Student: The target is a GNAT family N-acetyltransferase from Burkholderiaceae: MNDSLVNRVALVPFEESATETQELFAQYEAALRDHIDSAFGWDDEFQRRRFIESYTRSDIRLVRVGANTAGYAVVRMLDDAIHLSLLILKPSFQRQGIGKDVLTSLMSEAARTGKAITLSCLRSNSEAVAFYESMKFQVTSTEEHFVNYRFPKPTK

The starting minibinder is: MRVARAEIEKLDDGSYRLKVYAEENLDEPEMDIILSPDPGGIEIKAPERFIPLLASQIRKLRKKGYSAEETAKILVFFLSDDFVA

Modelled complex:
Amino acid sequence: MNDSLVNRVALVPFEESATETQELFAQYEAALRDHIDSAFGWDDEFQRRRFIESYTRSDIRLVRVGANTAGYAVVRMLDDAIHLSLLILKPSFQRQGIGKDVLTSLMSEAARTGKAITLSCLRSNSEAVAFYESMKFQVTSTEEHFVNYRFPKPTK
Amino acid sequence: MRVARAEIEKLDDGSYRLKVYAEENLDEPEMDIILSPDPGGIEIKAPERFIPLLASQIRKLRKKGYSAEETAKILVFFLSDDFVA
């Protein structure tokens, strides 16, 4: 169970901290602000309120690589799907296969619980779009500013 | 508030009505927003903490040239937790 094909990433429950919550928003802004601003216009107060209201602490999982916190994911367990609301990695942990490791962990959980995985991606975020498609997510619909994806639940 | 469902409806006068339902109450919308074809025509029924923020965001979108329909769709995107980095 602890070999080269074993996922090196752990998704651990976020423990409550006001300081940690503000750090999560800072990572969100760093990852998405330019995309959101280019498409729609970034409004700091609107985005802070939406972040606090939309992302429940119980849905937040820290992405741990050894002793390091590489980023976080916001994961909602729905009846038929695991919905991935956010997957954000700090810059120093990007382009090292960690995102793939996170998705592999979620795919294992989805398979164990008989669920699909769903997510939406900003179309302007070309690297994210390419990443999810490389992970075999299927496009379920496209809109002017985003693409909706599904990783199908296991056949049985 | 977690968004469970959003509905966009074109009205007879060309306005677009956006209803946003939270998971805790699927019977009545948490937000009910009407966007007229005229960019200044906005009606917002929402929790008070959101009203000035929604108005500001709608005004910014309409200034960028988005139609009432496009503005409604963008608001659905922002109010849901449906995108990843």

Tutor: Every structure and outcome here is computed, with no experimental confirmation.

Student: I'm tempted to drop the binder substitution F50W. Would I miss a better binder?

Tutor: Yes, keep it; predicted binding is far better. With Phe50, the binder has no reliable placement on the target. Trp50, in its first helix, packs against target Phe46, Arg49, Arg50 and Glu53 and hydrogen-bonds to Glu53. The larger ring and its NH plausibly anchor the helix. This mutant becomes the incumbent.

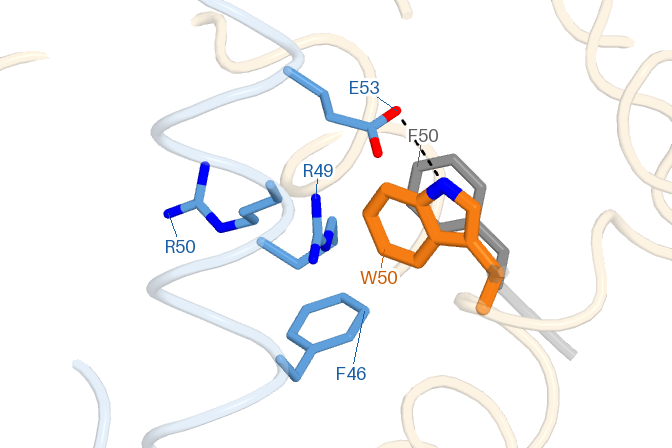
F50W, with the old side chain gray, the new one orange, and target Phe46, Arg49, Arg50 and Glu53 blue. These views use one predicted model apiece and draw its polar contacts as dashes; the discussion ignores those that don't recur across predictions.

Student: How does F78M with A85K look?

Tutor: Poor; modelled binding deteriorates, so the incumbent stays. In the binder's second helix, Met78 still touches target Phe40 and Phe46 but stops packing against Ile36 and Arg50. The binder's terminal Lys85 touches target Leu32, as alanine does. Neither substitution can be blamed alone.

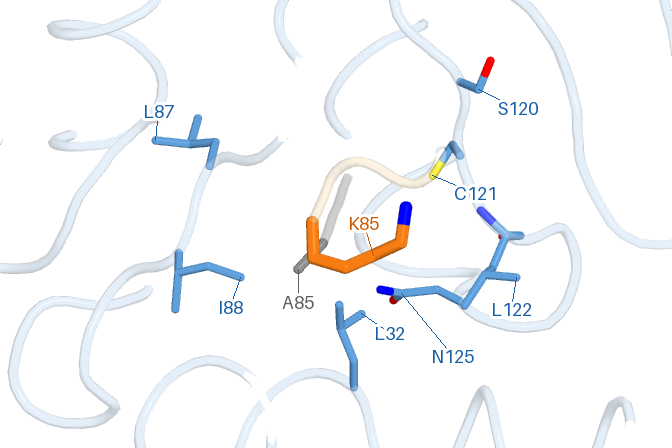
A85K with target residues including Leu32, Cys121 and Leu122.

Student: What consequence does W50T with V84H have?

Tutor: Predicted binding becomes far weaker. Binder Thr50 hydrogen-bonds to target Arg49 but loses all the tryptophan's packing. In the binder's tail, His84 loses target Leu84, Tyr132 and the backbone hydrogen bond with Ser120. Both sites probably suffer, and both keep the incumbent's residues.

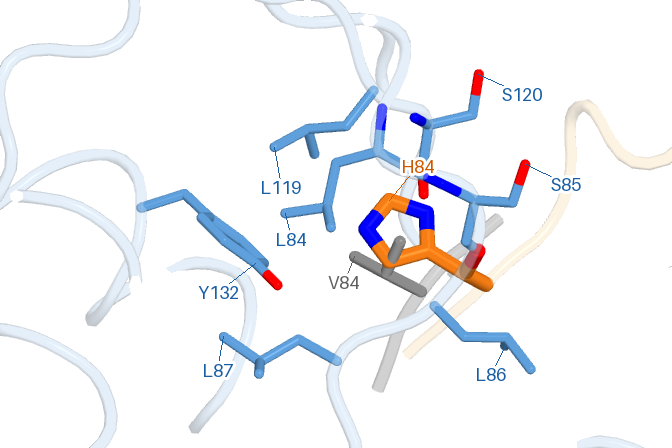
V84H with target residues including Leu84, Leu119, Ser120 and Tyr132.

Student: I'm worried M1N with L53W might wreck binding. Should I be?

Tutor: Yes, binding is predicted to worsen greatly. The incumbent's Met1 backbone bonds to target Glu53, and its first-helix Leu53 rests against target Glu45, Phe46 and Arg49. The mutant has no dependable pose to inspect, so crowding by tryptophan is only a guess. Neither substitution is kept.

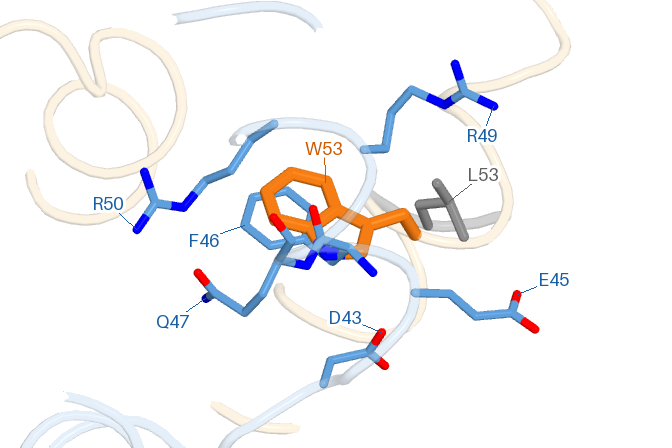
L53W laid onto the incumbent's pose, with target Glu45, Phe46 and Arg49.

Student: Is V84A a gain or a loss?

Tutor: Seemingly neither; the prediction is a wash. Binder Ala84 gives up target Ser85 and Leu86 but retains Leu84, Leu119, Tyr132 and the backbone bond with Ser120, which apparently suffice. The incumbent keeps valine.

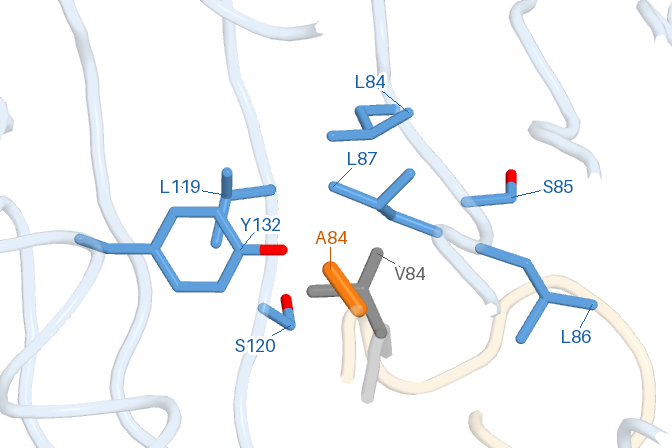
V84A with target residues including Leu84, Leu119, Ser120 and Tyr132.

Student: Does K64I with F78D impair binding?

Tutor: Yes, severely in the prediction, so both are left out. Binder Lys64, in the first helix, hydrogen-bonds to the backbone of target Asp37 and Ser38, whereas isoleucine makes no consistent contact. Binder Asp78 puts a charge against target Phe40 and Phe46. Either the lost bonds or a partly buried charge could be costly.

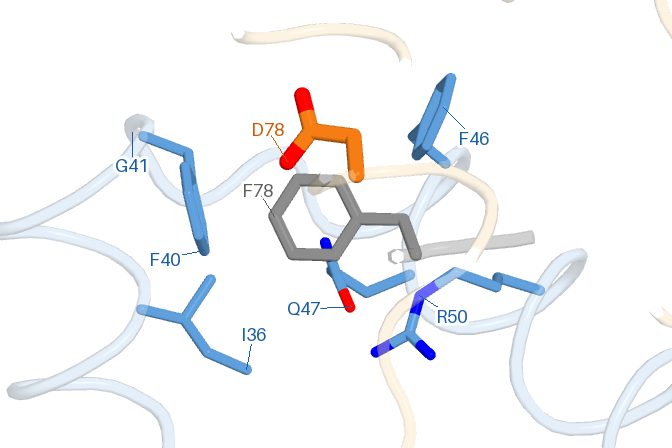
F78D with target residues including Ile36, Phe40, Phe46 and Arg50.

Student: Would skipping L61I mean missing a better binder?

Tutor: Yes, it is predicted to bind better. Both side chains touch target Phe40 from the first helix, so that contact doesn't explain it. Nearby, binder Leu54 now reaches target Phe46, and binder Gln57 bonds to the target's Asp43 backbone. Isoleucine's branching may adjust how the helix sits. This is the new incumbent.

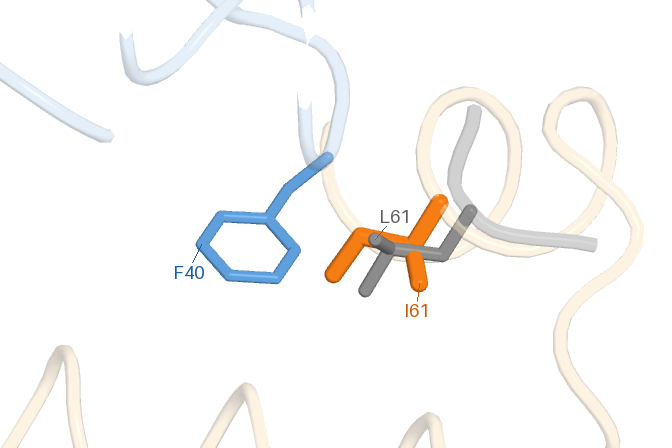
L61I beside target Phe40.

Student: How does D82N look?

Tutor: Unremarkable, with computed binding about unchanged. In the binder's tail, Asn82 preserves hydrogen bonds to target Tyr28 and Tyr55 but loses the salt bridge to Arg50, suggesting that charge pair is dispensable. Aspartate stays.

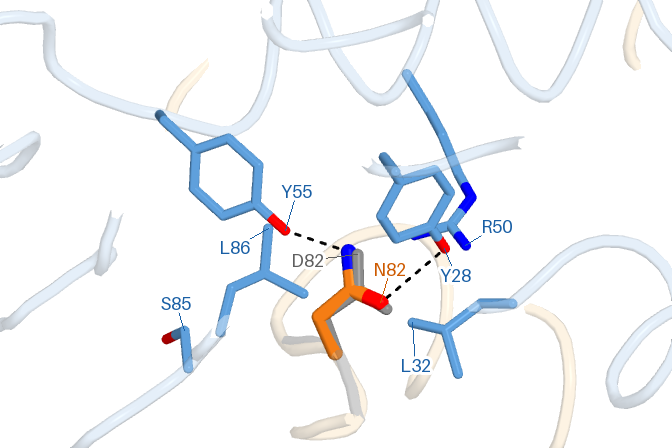
D82N with target residues including Tyr28, Arg50 and Tyr55.

Student: What does F78L do to binding?

Tutor: Essentially nothing, by prediction. Binder Leu78 stops packing against target Ile36 and Arg50 but keeps Phe40, Phe46 and its backbone's bond to Arg50. An aromatic ring seems unnecessary here. The incumbent stands.

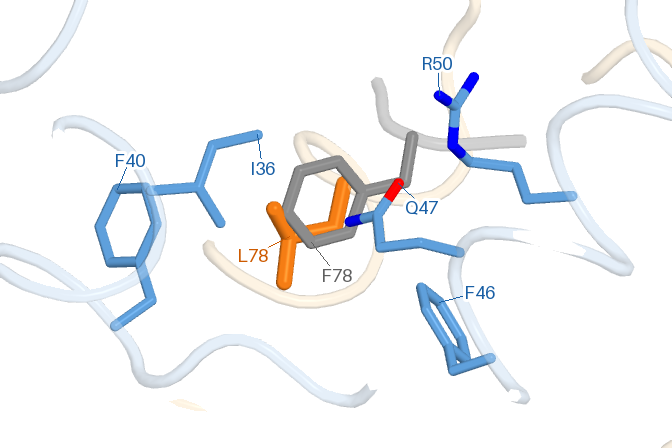
F78L with target residues including Ile36, Phe40, Phe46 and Arg50.

Student: Should I worry about L53Y?

Tutor: No, it seems to leave modelled binding alone. Binder Tyr53 meets target Glu45, Phe46 and Arg49 just as leucine does, so this ring fits without finding new partners. Leucine stays.

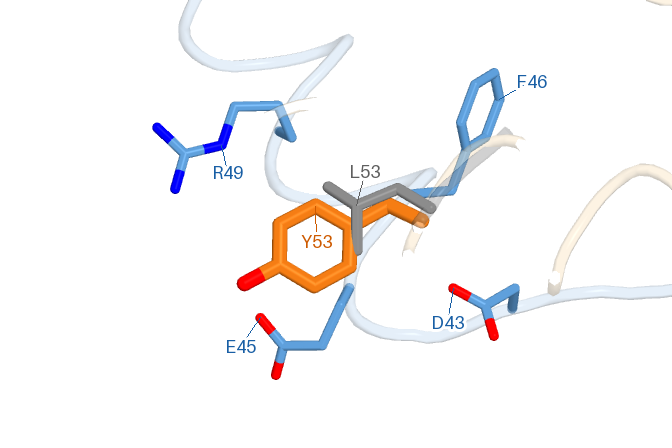
L53Y with target Asp43, Glu45, Phe46 and Arg49.

Student: Is Y66F with D82I a gain or a loss?

Tutor: Neither is predicted. In a binder loop, Phe66 still packs against target Phe40 and His145 but lacks the hydroxyl for bonding to Ala39 and His145. Binder Ile82 loses aspartate's polar contacts and only grazes target Ser120. A new salt bridge from binder Glu23 to target Arg76 may compensate. The pair is not adopted.

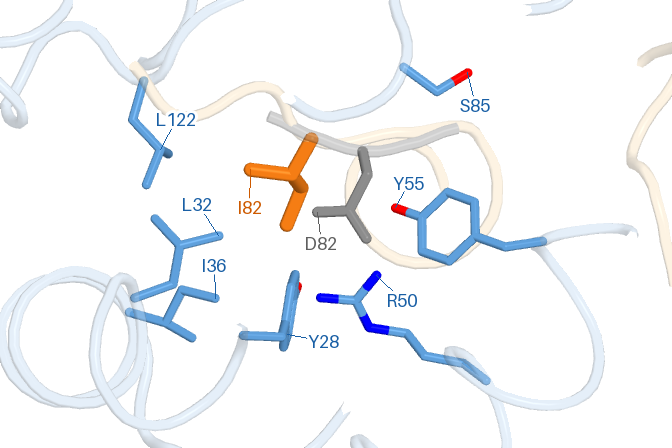
D82I with target residues including Tyr28, Arg50 and Tyr55.

Student: Does F78Q impair binding?

Tutor: No, predicted binding is left intact. Binder Gln78 packs only against target Phe46 but adds a hydrogen bond to Gln47, perhaps offsetting the lost hydrophobic contact. The incumbent is unchanged.

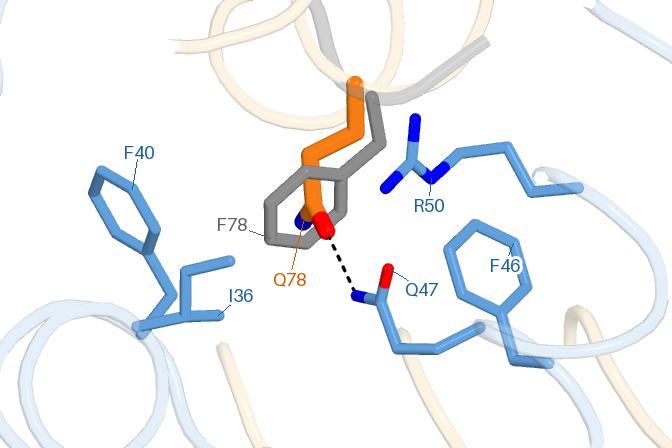
F78Q with target residues including Phe40, Phe46 and Gln47.

Student: If I drop Y66F alone, do I miss an improvement?

Tutor: No, it is expected to bind about the same. Again the hydrogen bonds to target Ala39 and His145 go, while packing against Phe40 and His145 persists. The hydroxyl apparently adds little, though tyrosine stays.

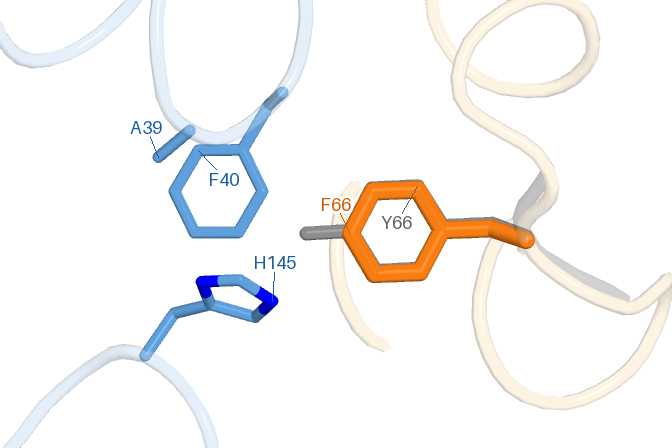
Y66F with target Ala39, Phe40 and His145.

Student: How does D82V look?

Tutor: Unremarkable; predicted binding holds level. Binder Val82 leaves target Tyr28, Arg50 and Tyr55, instead touching His83 and bonding through its backbone to Ser120. The tail seems able to rearrange at little cost. The incumbent remains.

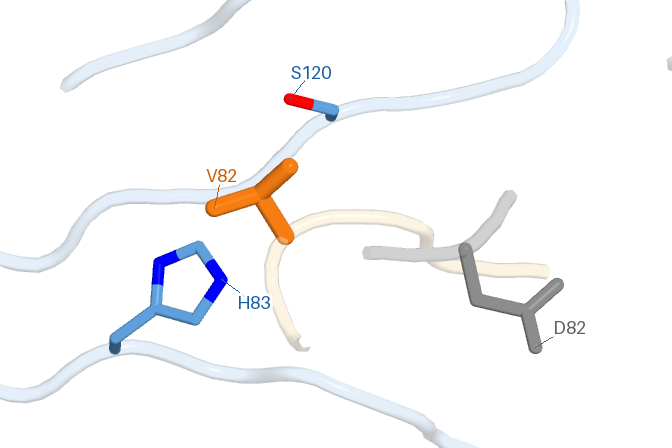
D82V, with the old binder laid onto the new pose, beside target His83 and Ser120.

Student: What consequence does Q57M with D81G have?

Tutor: None to speak of in the prediction. Binder Met57, in the first helix, trades hydrogen bonds to target Gly41, Asp43 and Gln47 for added packing against Phe40. Binder Gly81, in the tail, loses bonds to target His83 and Ser85 and only brushes the surface. Gains and losses may cancel, and neither substitution is adopted here.

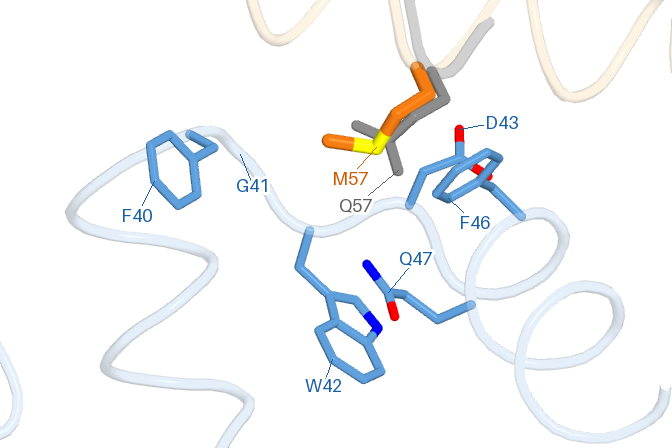
Q57M with target residues including Phe40, Asp43 and Phe46.

Student: Might F78L with D81G wreck binding?

Tutor: No, the pair is predicted to enhance it and becomes the incumbent. Binder Leu78 retains target Phe40 and Phe46, while binder Gly81 exchanges aspartate's bonds to target His83 and Ser85 for a backbone bond to Tyr55. Glycine's flexibility may help the tail settle. Since F78L alone is neutral, D81G seems to help in this setting, though it brings no gain alongside Q57M.

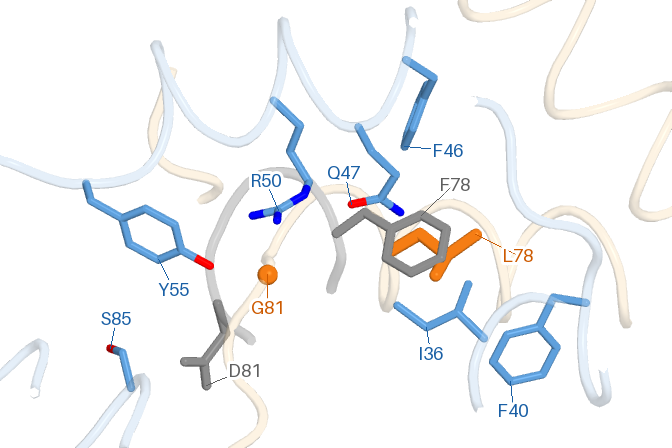
F78L and D81G with target residues including Phe40, Phe46, Tyr55 and Ser85.

Student: Is M1S a gain or a loss?

Tutor: A wash, as modelled. The binder's first residue bonds to target Glu53 through its backbone, which serine supplies equally well. Methionine stays.

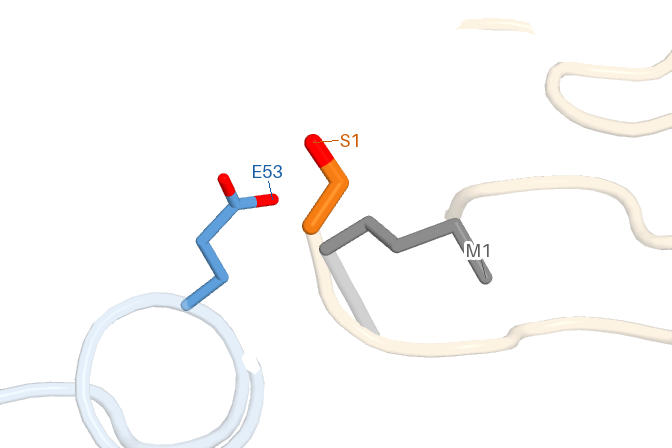
M1S beside target Glu53.

Student: Which design comes out best overall?

Tutor: The one carrying F50W, L61I, F78L and D81G, predicted to bind far better than the start: MRVARAEIEKLDDGSYRLKVYAEENLDEPEMDIILSPDPGGIEIKAPERWIPLLASQIRKIRKKGYSAEETAKILVFLLSGDFVA

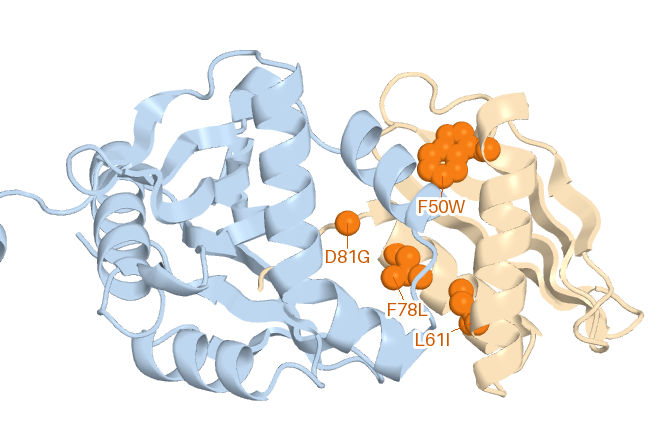
The final complex, with the target pale blue, the binder pale orange and side chains differing from the start as orange spheres.

Student: So what does this target want from a binder?

Tutor: The predictions favor hydrophobic cover around target Phe40 and Phe46. On the binder, Trp50 has the clearest support, followed by Ile61, with Leu53, Tyr66 and Leu78 also lining that patch. At its edge, binder Lys60 pairs with target Asp43, and binder Lys64 bonds to the target's backbone. In the binder's tail, they favor Gly81 together with Leu78, while Phe83 and Val84 combine hydrophobic packing with backbone bonds to target Ser85 and Ser120.

Binder positions 1, 53, 66, 78, 82 and 84 each tolerate some change. The predictions disfavor W50T with V84H, K64I with F78D, M1N with L53W and, less strongly, F78M with A85K. Those pairs leave individual blame uncertain, but the likeliest things to avoid are shrinking binder Trp50, removing binder Lys64's hydrogen bonds and placing a charge against the target's two phenylalanines.